# Redesigning a nanobody against an HxlR family regulator

The target is an HxlR family transcriptional regulator from Actinomycetes.

Target sequence: MSNFDVFLSDCPARTTLGLIGNTWVAVVLVALGEQPRRYTALQARIGGISKKMLTQTLRDLERHGLVARPADHRYHLTELGRSLLDPIGALVRWAEEHTDELLDAQSVAR

Starting nanobody, numbered sequentially along the chain: QVQLQESGGGLVQAGGSLRLSCAASGSTIKDATLGWYRQAPGKQREFVAISNGKEIDYAGSVKGRFTISRDNAKNTVYLQMNSLEPEDTAVYYCNVFRLVRTYWGQGTQVTVSA

Folding the sequences together gives this model.
Amino acid sequence: MSNFDVFLSDCPARTTLGLIGNTWVAVVLVALGEQPRRYTALQARIGGISKKMLTQTLRDLERHGLVARPADHRYHLTELGRSLLDPIGALVRWAEEHTDELLDAQSVAR
Amino acid sequence: QVQLQESGGGLVQAGGSLRLSCAASGSTIKDATLGWYRQAPGKQREFVAISNGKEIDYAGSVKGRFTISRDNAKNTVYLQMNSLEPEDTAVYYCNVFRLVRTYWGQGTQVTVSA
Repeated sequence: MSNFDVFLSDCPARTTLGLIGNTWVAVVLVALGEQPRRYTALQARIGGISKKMLTQTLRDLERHGLVARPADHRYHLTELGRSLLDPIGALVRWAEEHTDELLDAQSVAR
Repeated sequence: QVQLQESGGGLVQAGGSLRLSCAASGSTIKDATLGWYRQAPGKQREFVAISNGKEIDYAGSVKGRFTISRDNAKNTVYLQMNSLEPEDTAVYYCNVFRLVRTYWGQGTQVTVSA
């Protein structure tokens, strides 16, 4: 497994990077990492998400094998989807720790 | 880091009961979402029960027979399993979700004989 291929236009890692760069993708994965949820419970958990956006996001996540919906009608993370929470969680924690610094840099750059 | 240790598994006859415990160390479970999952041989790990502080939810196959509870003072989560059936035979895993991290125990074997 090599990360040196990230500089190639067809690198598979770029697909994952693009996917998790979508805010709703990351937030839905976090919500399902907390617990399995039916659609309406998931929408209620995620502030500001529209039904259109949630439906599209779940469809994308299912297509990538990260989320599944078993017979009890609850969405849940697949094993692959749960493994992706490790880097997403690290990013969320980094962002929370550095929010003030990032805002200060934007102000100074002016 | 949270470390999780399950206990209470074993062999039991159909119709019997077991109580699983999961002791957490390294951090409090007070604000965490706690869960139990299980994996039977040759099958994928499946949801059993969850407690997130606002709601408790169960898989349909165990609802009415299993009860999740927590004791924040002992940093421990429990699964009371009643009316056990052979189909409940599996390795049971404790799960903690906290600060966007998932923690798993090593699992405890539950075997229900006919």

All structures and outcomes here are computed predictions, untested by experiment.

## Step 1: T33S/G53N/I56L

Problem: What's the likely effect of T33S/G53N/I56L?

Solution: Likely a loss in binding. In CDR1, S33 keeps threonine's contacts with target E34. In CDR2, N53 adds a hydrogen bond to target R45, while position 56 still has no steady partner. Lost contacts elsewhere, with target R74 and R93, may outweigh the new bond. The starting nanobody remains the working design.

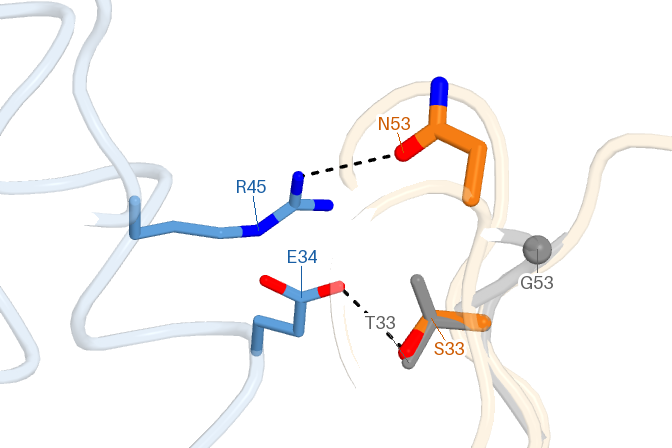
T33S/G53N near target E34 and R45, with the old binder overlaid on the new pose, old side chains gray, new ones orange and target residues blue. Dashes in these pictures mark polar contacts in a single prediction; the text follows the consensus of the predictions, so the two can differ.

## Step 2: D57S/Y58D/F97K/R101Y

Problem: True or false: D57S/Y58D/F97K/R101Y weakens predicted binding.

Solution: True, it becomes far weaker, with no reliable pose. The replacements remove D57's salt bridge to target R74 and put a charge where F97, in CDR3, rests against target G33 and E34. Either could hurt, and the working design stays.

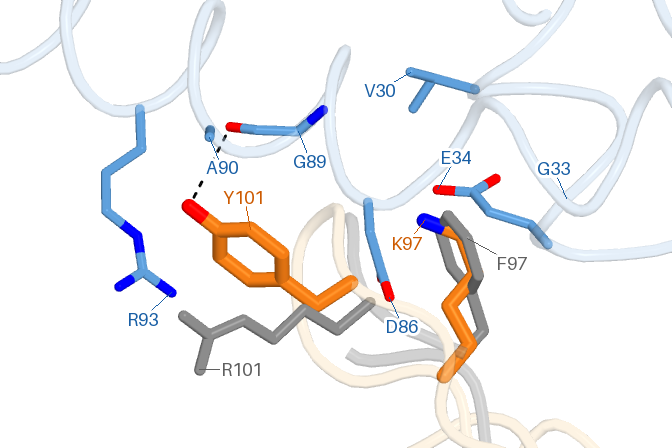
R101Y/F97K near target G33, E34 and R93.

## Step 3: F97I/V100D/T102V

Problem: Which direction does predicted binding move with F97I/V100D/T102V?

Solution: Sharply downward, so these CDR3 replacements are dropped. The binder cannot be placed with confidence. Aspartate plausibly suits V100's nonpolar spot by target V30 and G89 poorly, and valine lacks the hydroxyl of T102, which hydrogen-bonds to target R82.

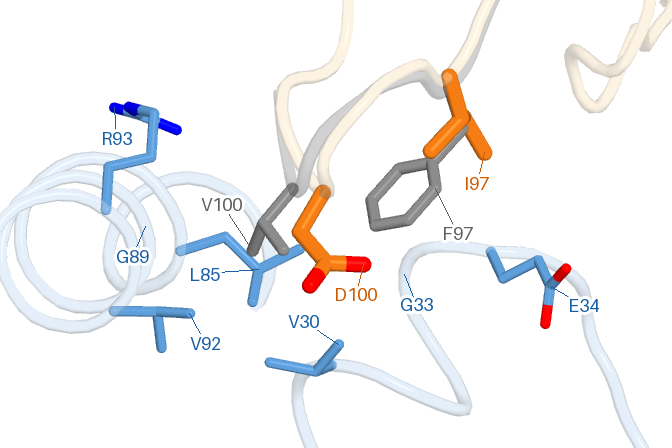
V100D/F97I overlaid on the earlier pose, near target V30, G33 and G89.

## Step 4: T33S/V100Y

Problem: Is T33S/V100Y harmful or helpful to the modelled complex?

Solution: Helpful, and both replacements enter the working design. Where valine touches target V30 and G89, the longer Y100 lies against V30, V92 and E96 and hydrogen-bonds to E96. S33 keeps its bond to target E34 but loses the packing. Tyrosine's reach is a plausible explanation, though neither replacement is tried alone.

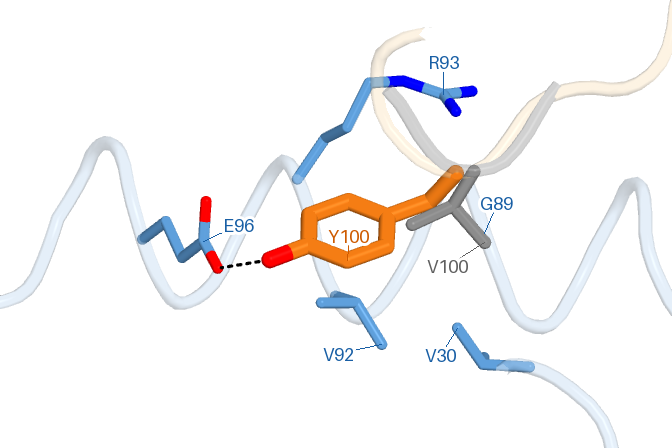
V100Y among target V30, V92 and E96.

## Step 5: F97Y/T102V

Problem: Can you tell how predicted binding shifts, if at all, with F97Y/T102V?

Solution: It shifts far downward, and the pair is discarded. The binder moves, with residue 97 leaving target G33 and E34 for Q35 and P36. V102 touches target R82 without threonine's hydrogen bond, and L99 loses its backbone bond to target R93.

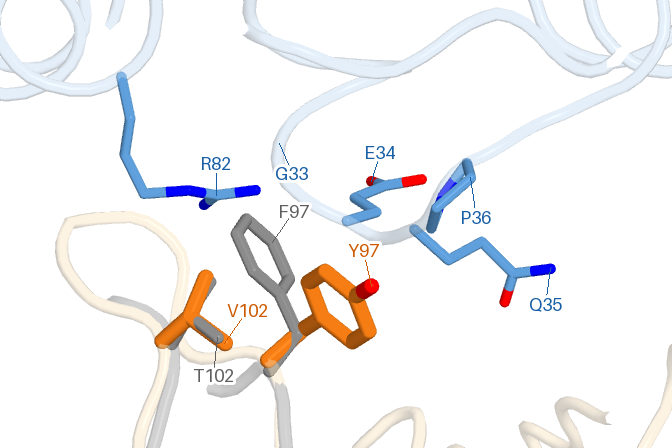
F97Y/T102V near target Q35, P36 and R82, with the old binder overlaid on the new pose.

## Step 6: I50Y/A59M/F97S

Problem: In the computational model, does I50Y/A59M/F97S tighten or loosen the complex?

Solution: It loosens it greatly, leaving no dependable pose, and nothing is kept. Serine probably cannot cover target G33 and E34 as F97 does. Larger CDR2 side chains may also crowd target Q35, which I50 touches, and R74, which A59 grazes.

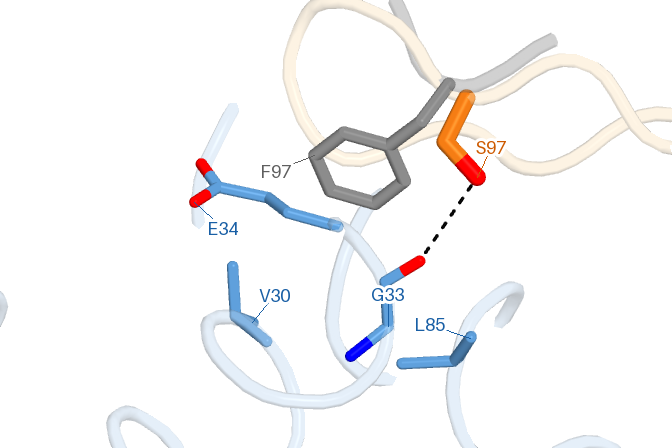
F97S near target G33, E34 and L85.

## Step 7: S33I/F97L/Y100F

Problem: What's the likely effect of S33I/F97L/Y100F?

Solution: Likely a large loss in binding, so the working design stands. There is no trustworthy pose to inspect, but the binder gives up the ring at 97 and the hydroxyls of S33 and Y100, which bond to target E34 and E96 respectively.

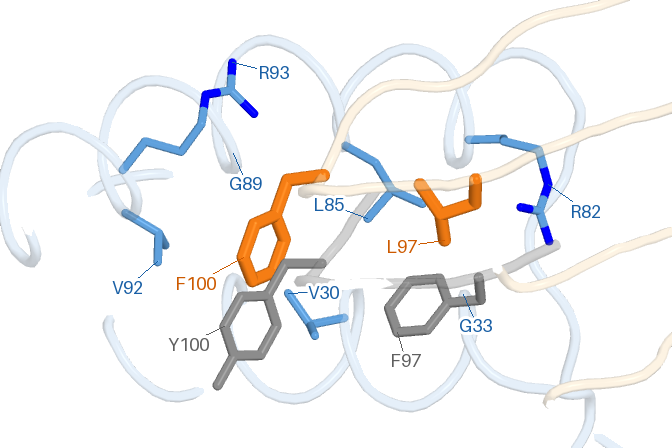
Y100F/F97L near target V30, G33 and V92.

## Step 8: F97Y/Y100S

Problem: True or false: F97Y/Y100S makes the nanobody a weaker predicted binder.

Solution: True, much weaker, and the pair is set aside. The pose is uncertain, but serine is presumably too short to span target V30, V92 and E96 as Y100 does.

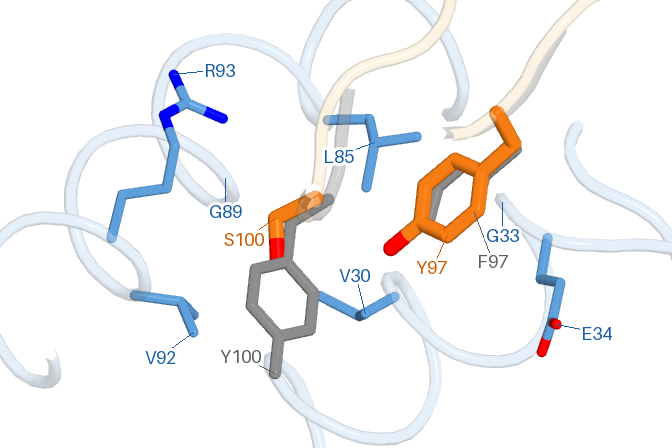
Y100S/F97Y overlaid on the earlier pose, near target V30, E34 and V92.

## Step 9: N52D/Y58F/L99Y

Problem: Which direction does computed binding move with N52D/Y58F/L99Y?

Solution: Downward, so nothing carries forward. Positions 58 and 99 keep their backbone bonds to target R74 and R93. D52 loses asparagine's hydrogen bond to target Q35, and its charge may sit badly near target E34.

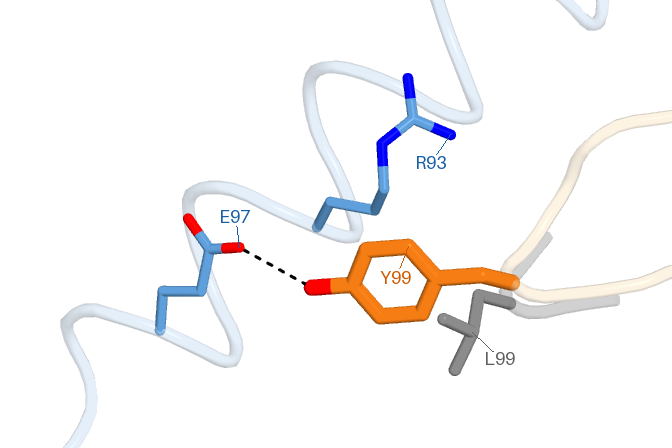
L99Y beside target R93 and E97.

## Step 10: E55Y/L99S

Problem: Is E55Y/L99S harmful or helpful to the predicted complex?

Solution: Harmful, and the working design is unchanged. Y55 rests against target Q35, which glutamate only brushes, and S99 retains the backbone bond to target R93. These contacts do not explain the loss.

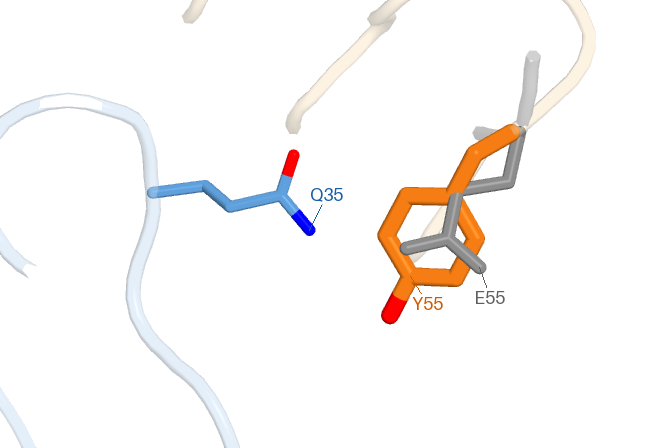
E55Y beside target Q35.

## Step 11: N52H/F97Y

Problem: How does predicted binding shift, if at all, with N52H/F97Y?

Solution: It shifts downward, so neither is adopted. H52 keeps the bond to target Q35 and adds packing against E34, while Y97 adds target L85. However, binder F47 and Y58 let go of target R74, which may offset those gains.

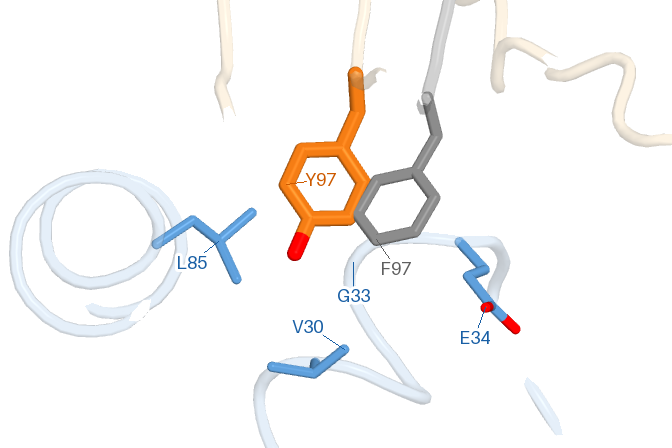
F97Y near target G33, E34 and L85.

## Step 12: N52Y/D57T/T102D

Problem: In the model, does N52Y/D57T/T102D tighten or loosen the complex?

Solution: It tightens it, and all three join the working design. Y52 trades a hydrogen bond to target Q35 for one to E34 and lies against both. T57 gives up the salt bridge to target R74 but touches it and P36.

D102 turns a hydrogen bond with target R82 into a salt bridge, contacts target L85 and makes a backbone bond to target D86. In the binder's framework, Y37 and R45 gain bonds to target R82 and E79 respectively. Broader packing and charge pairing may both contribute.

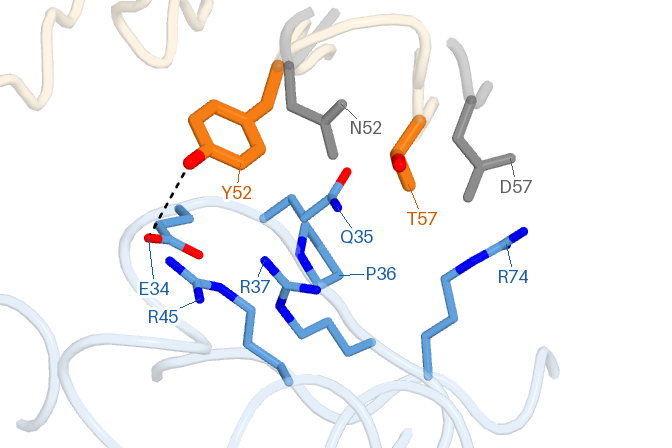
N52Y/D57T near target E34, Q35, P36 and R74.

## Step 13: K30S/E55D/F97Y/L99E

Problem: What's the likely effect of K30S/E55D/F97Y/L99E?

Solution: Likely a gain in binding, and all four carry forward. The shorter D55 adds a hydrogen bond to target Q35. E99 keeps the backbone bond to target R93, whose positive charge may favor an acid nearby. Position 30 makes no lasting contact either way.

Y97 keeps target G33, E34 and L85 but loses V30. Since F97Y also appears in losing combinations, its own effect is unclear.

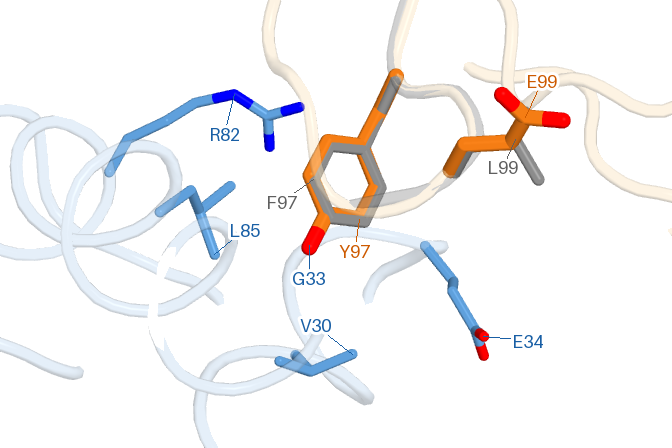
F97Y/L99E with target G33, E34 and L85.

## Step 14: D55R/Y100R/R101G

Problem: True or false: D55R/Y100R/R101G weakens modelled binding.

Solution: True, severely, and the variant, which finds no convincing pose, is dropped. Removing R101 relieves a like-charge pairing with target R93 but also removes packing there. Losing Y100's ring and D55's bond to target Q35 may add to the cost.

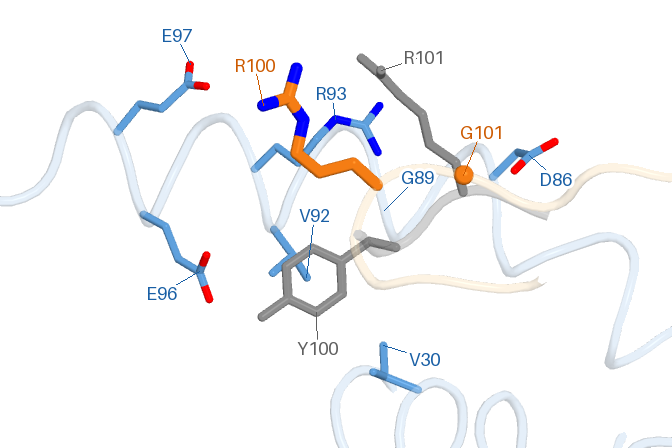
Y100R/R101G overlaid on the earlier pose, near target V92, R93 and E96.

## Step 15: Y52H/T57S/Y58F/Y100K

Problem: Which direction does predicted binding move with Y52H/T57S/Y58F/Y100K?

Solution: Steeply downward, with no reliable placement, so the working design holds. T57 and Y58 make little or no contact beforehand. Suspicion therefore falls on losing Y52, against target E34 and Q35, and Y100, between target V30 and E96.

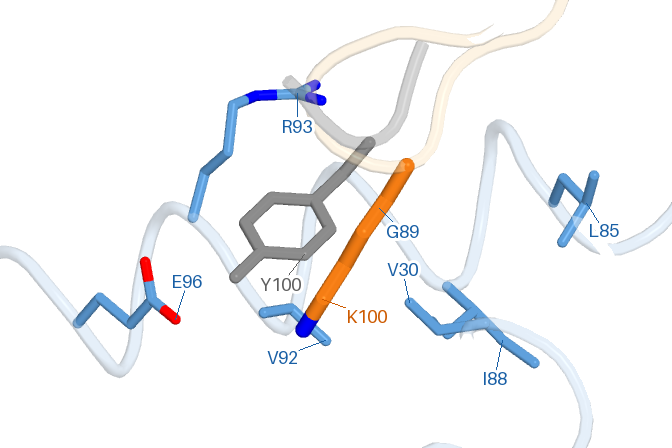
Y100K overlaid on the earlier pose, near target V30, V92 and E96.

## Step 16: Y52M/N95S/Y100R/R101S

Problem: Is Y52M/N95S/Y100R/R101S harmful or helpful to the modelled complex?

Solution: Very harmful, and it is not kept. R100 forms a salt bridge with target E96, and S101 hydrogen-bonds to target R93. Yet position 100 no longer covers target V30 and G89, while M52 and S95 lose bonds to target E34 and R82. Better charge matching apparently cannot compensate.

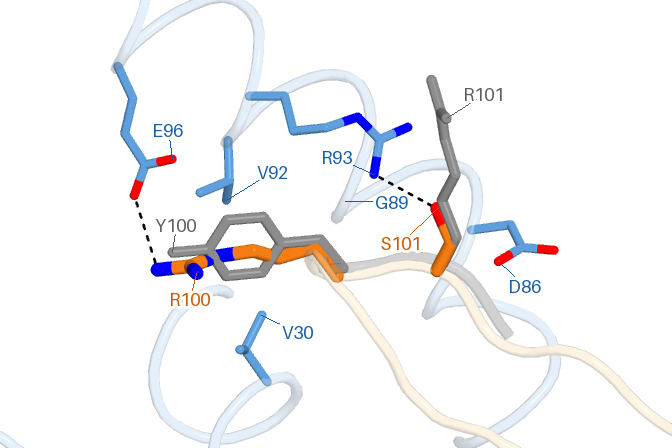
Y100R/R101S near target V92, R93 and E96.

## Step 17: D55G/T57Y/Y97W/Y100F

Problem: Can you tell how computed binding shifts, if at all, with D55G/T57Y/Y97W/Y100F?

Solution: It shifts far downward, and the set is rejected. W97 and F100 keep their packing partners and Y57 packs more closely, although D102 slips off target L85. G55 and F100 lose hydrogen bonds to target Q35 and E96, suggesting that packing alone is not enough.

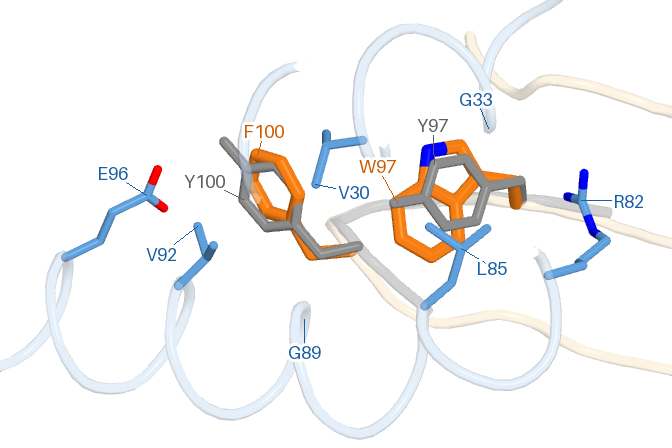
Y100F/Y97W near target G33, L85, V92 and E96.

## Step 18: Y52K/E99D/Y100L/D102E

Problem: In the model, does Y52K/E99D/Y100L/D102E tighten or loosen the complex?

Solution: It loosens it greatly, so the working design stays. K52 loses target E34, D99 loses the backbone bond to target R93, and L100 falls short of target E96. The longer E102 keeps the salt bridge to target R82 but approaches target D86, which probably repels it.

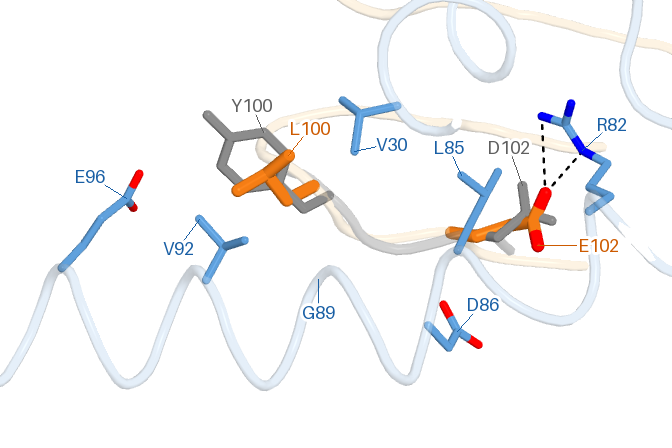
Y100L/D102E near target R82, D86, V92 and E96.

## Step 19: I50L/Y52S/T57M/Y97L

Problem: What's the likely effect of I50L/Y52S/T57M/Y97L?

Solution: Likely a large loss in binding, and none is retained. M57 settles against target R74, but L50 loses target P36, S52 hardly reaches target E34 and Q35, and L97 loses target L85. The thinner packing may explain the drop.

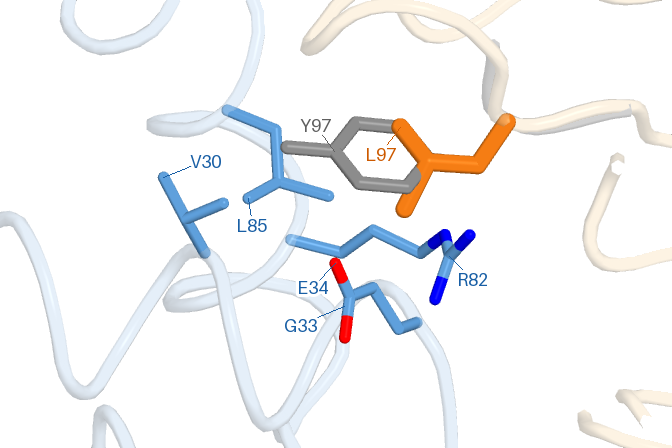
Y97L near target G33, E34 and L85.

## The final design

The best design comes from step 13 and is predicted to bind far better than the start. It carries K30S/T33S/N52Y/E55D/D57T/F97Y/L99E/V100Y/T102D.

Final sequence: QVQLQESGGGLVQAGGSLRLSCAASGSTISDASLGWYRQAPGKQREFVAISYGKDITYAGSVKGRFTISRDNAKNTVYLQMNSLEPEDTAVYYCNVYREYRDYWGQGTQVTVSA

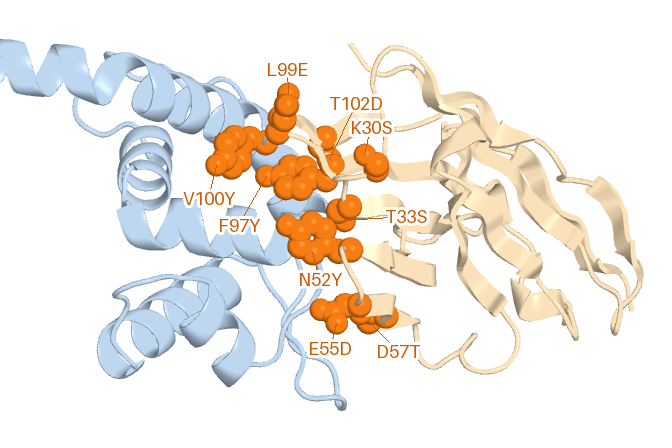
The whole final complex, with the target pale blue, the binder pale orange and side chains that differ from the start as orange spheres.

## What this target wants

Because replacements always come in groups, preferences at single positions are inferences. In CDR3, the predictions favor tyrosine at 100, which covers the helical surface around target V30 and V92 and bonds to target E96. They also favor phenylalanine or tyrosine at 97, against target G33, E34 and L85, and a short acid at 102 for target R82, which binder Y37, N95 and W104 also engage. Position 99 holds target R93 through a backbone bond, so its side-chain preference is less clear.

Around target E34, Q35 and P36, the favored binder residues are a small polar S33, a nonpolar I50, an aromatic, hydrogen-bonding Y52 and a short acceptor, D55.

The predictions argue against combinations that remove the ring at 97, replace Y52 or Y100, or lengthen the acid at 102 toward target D86.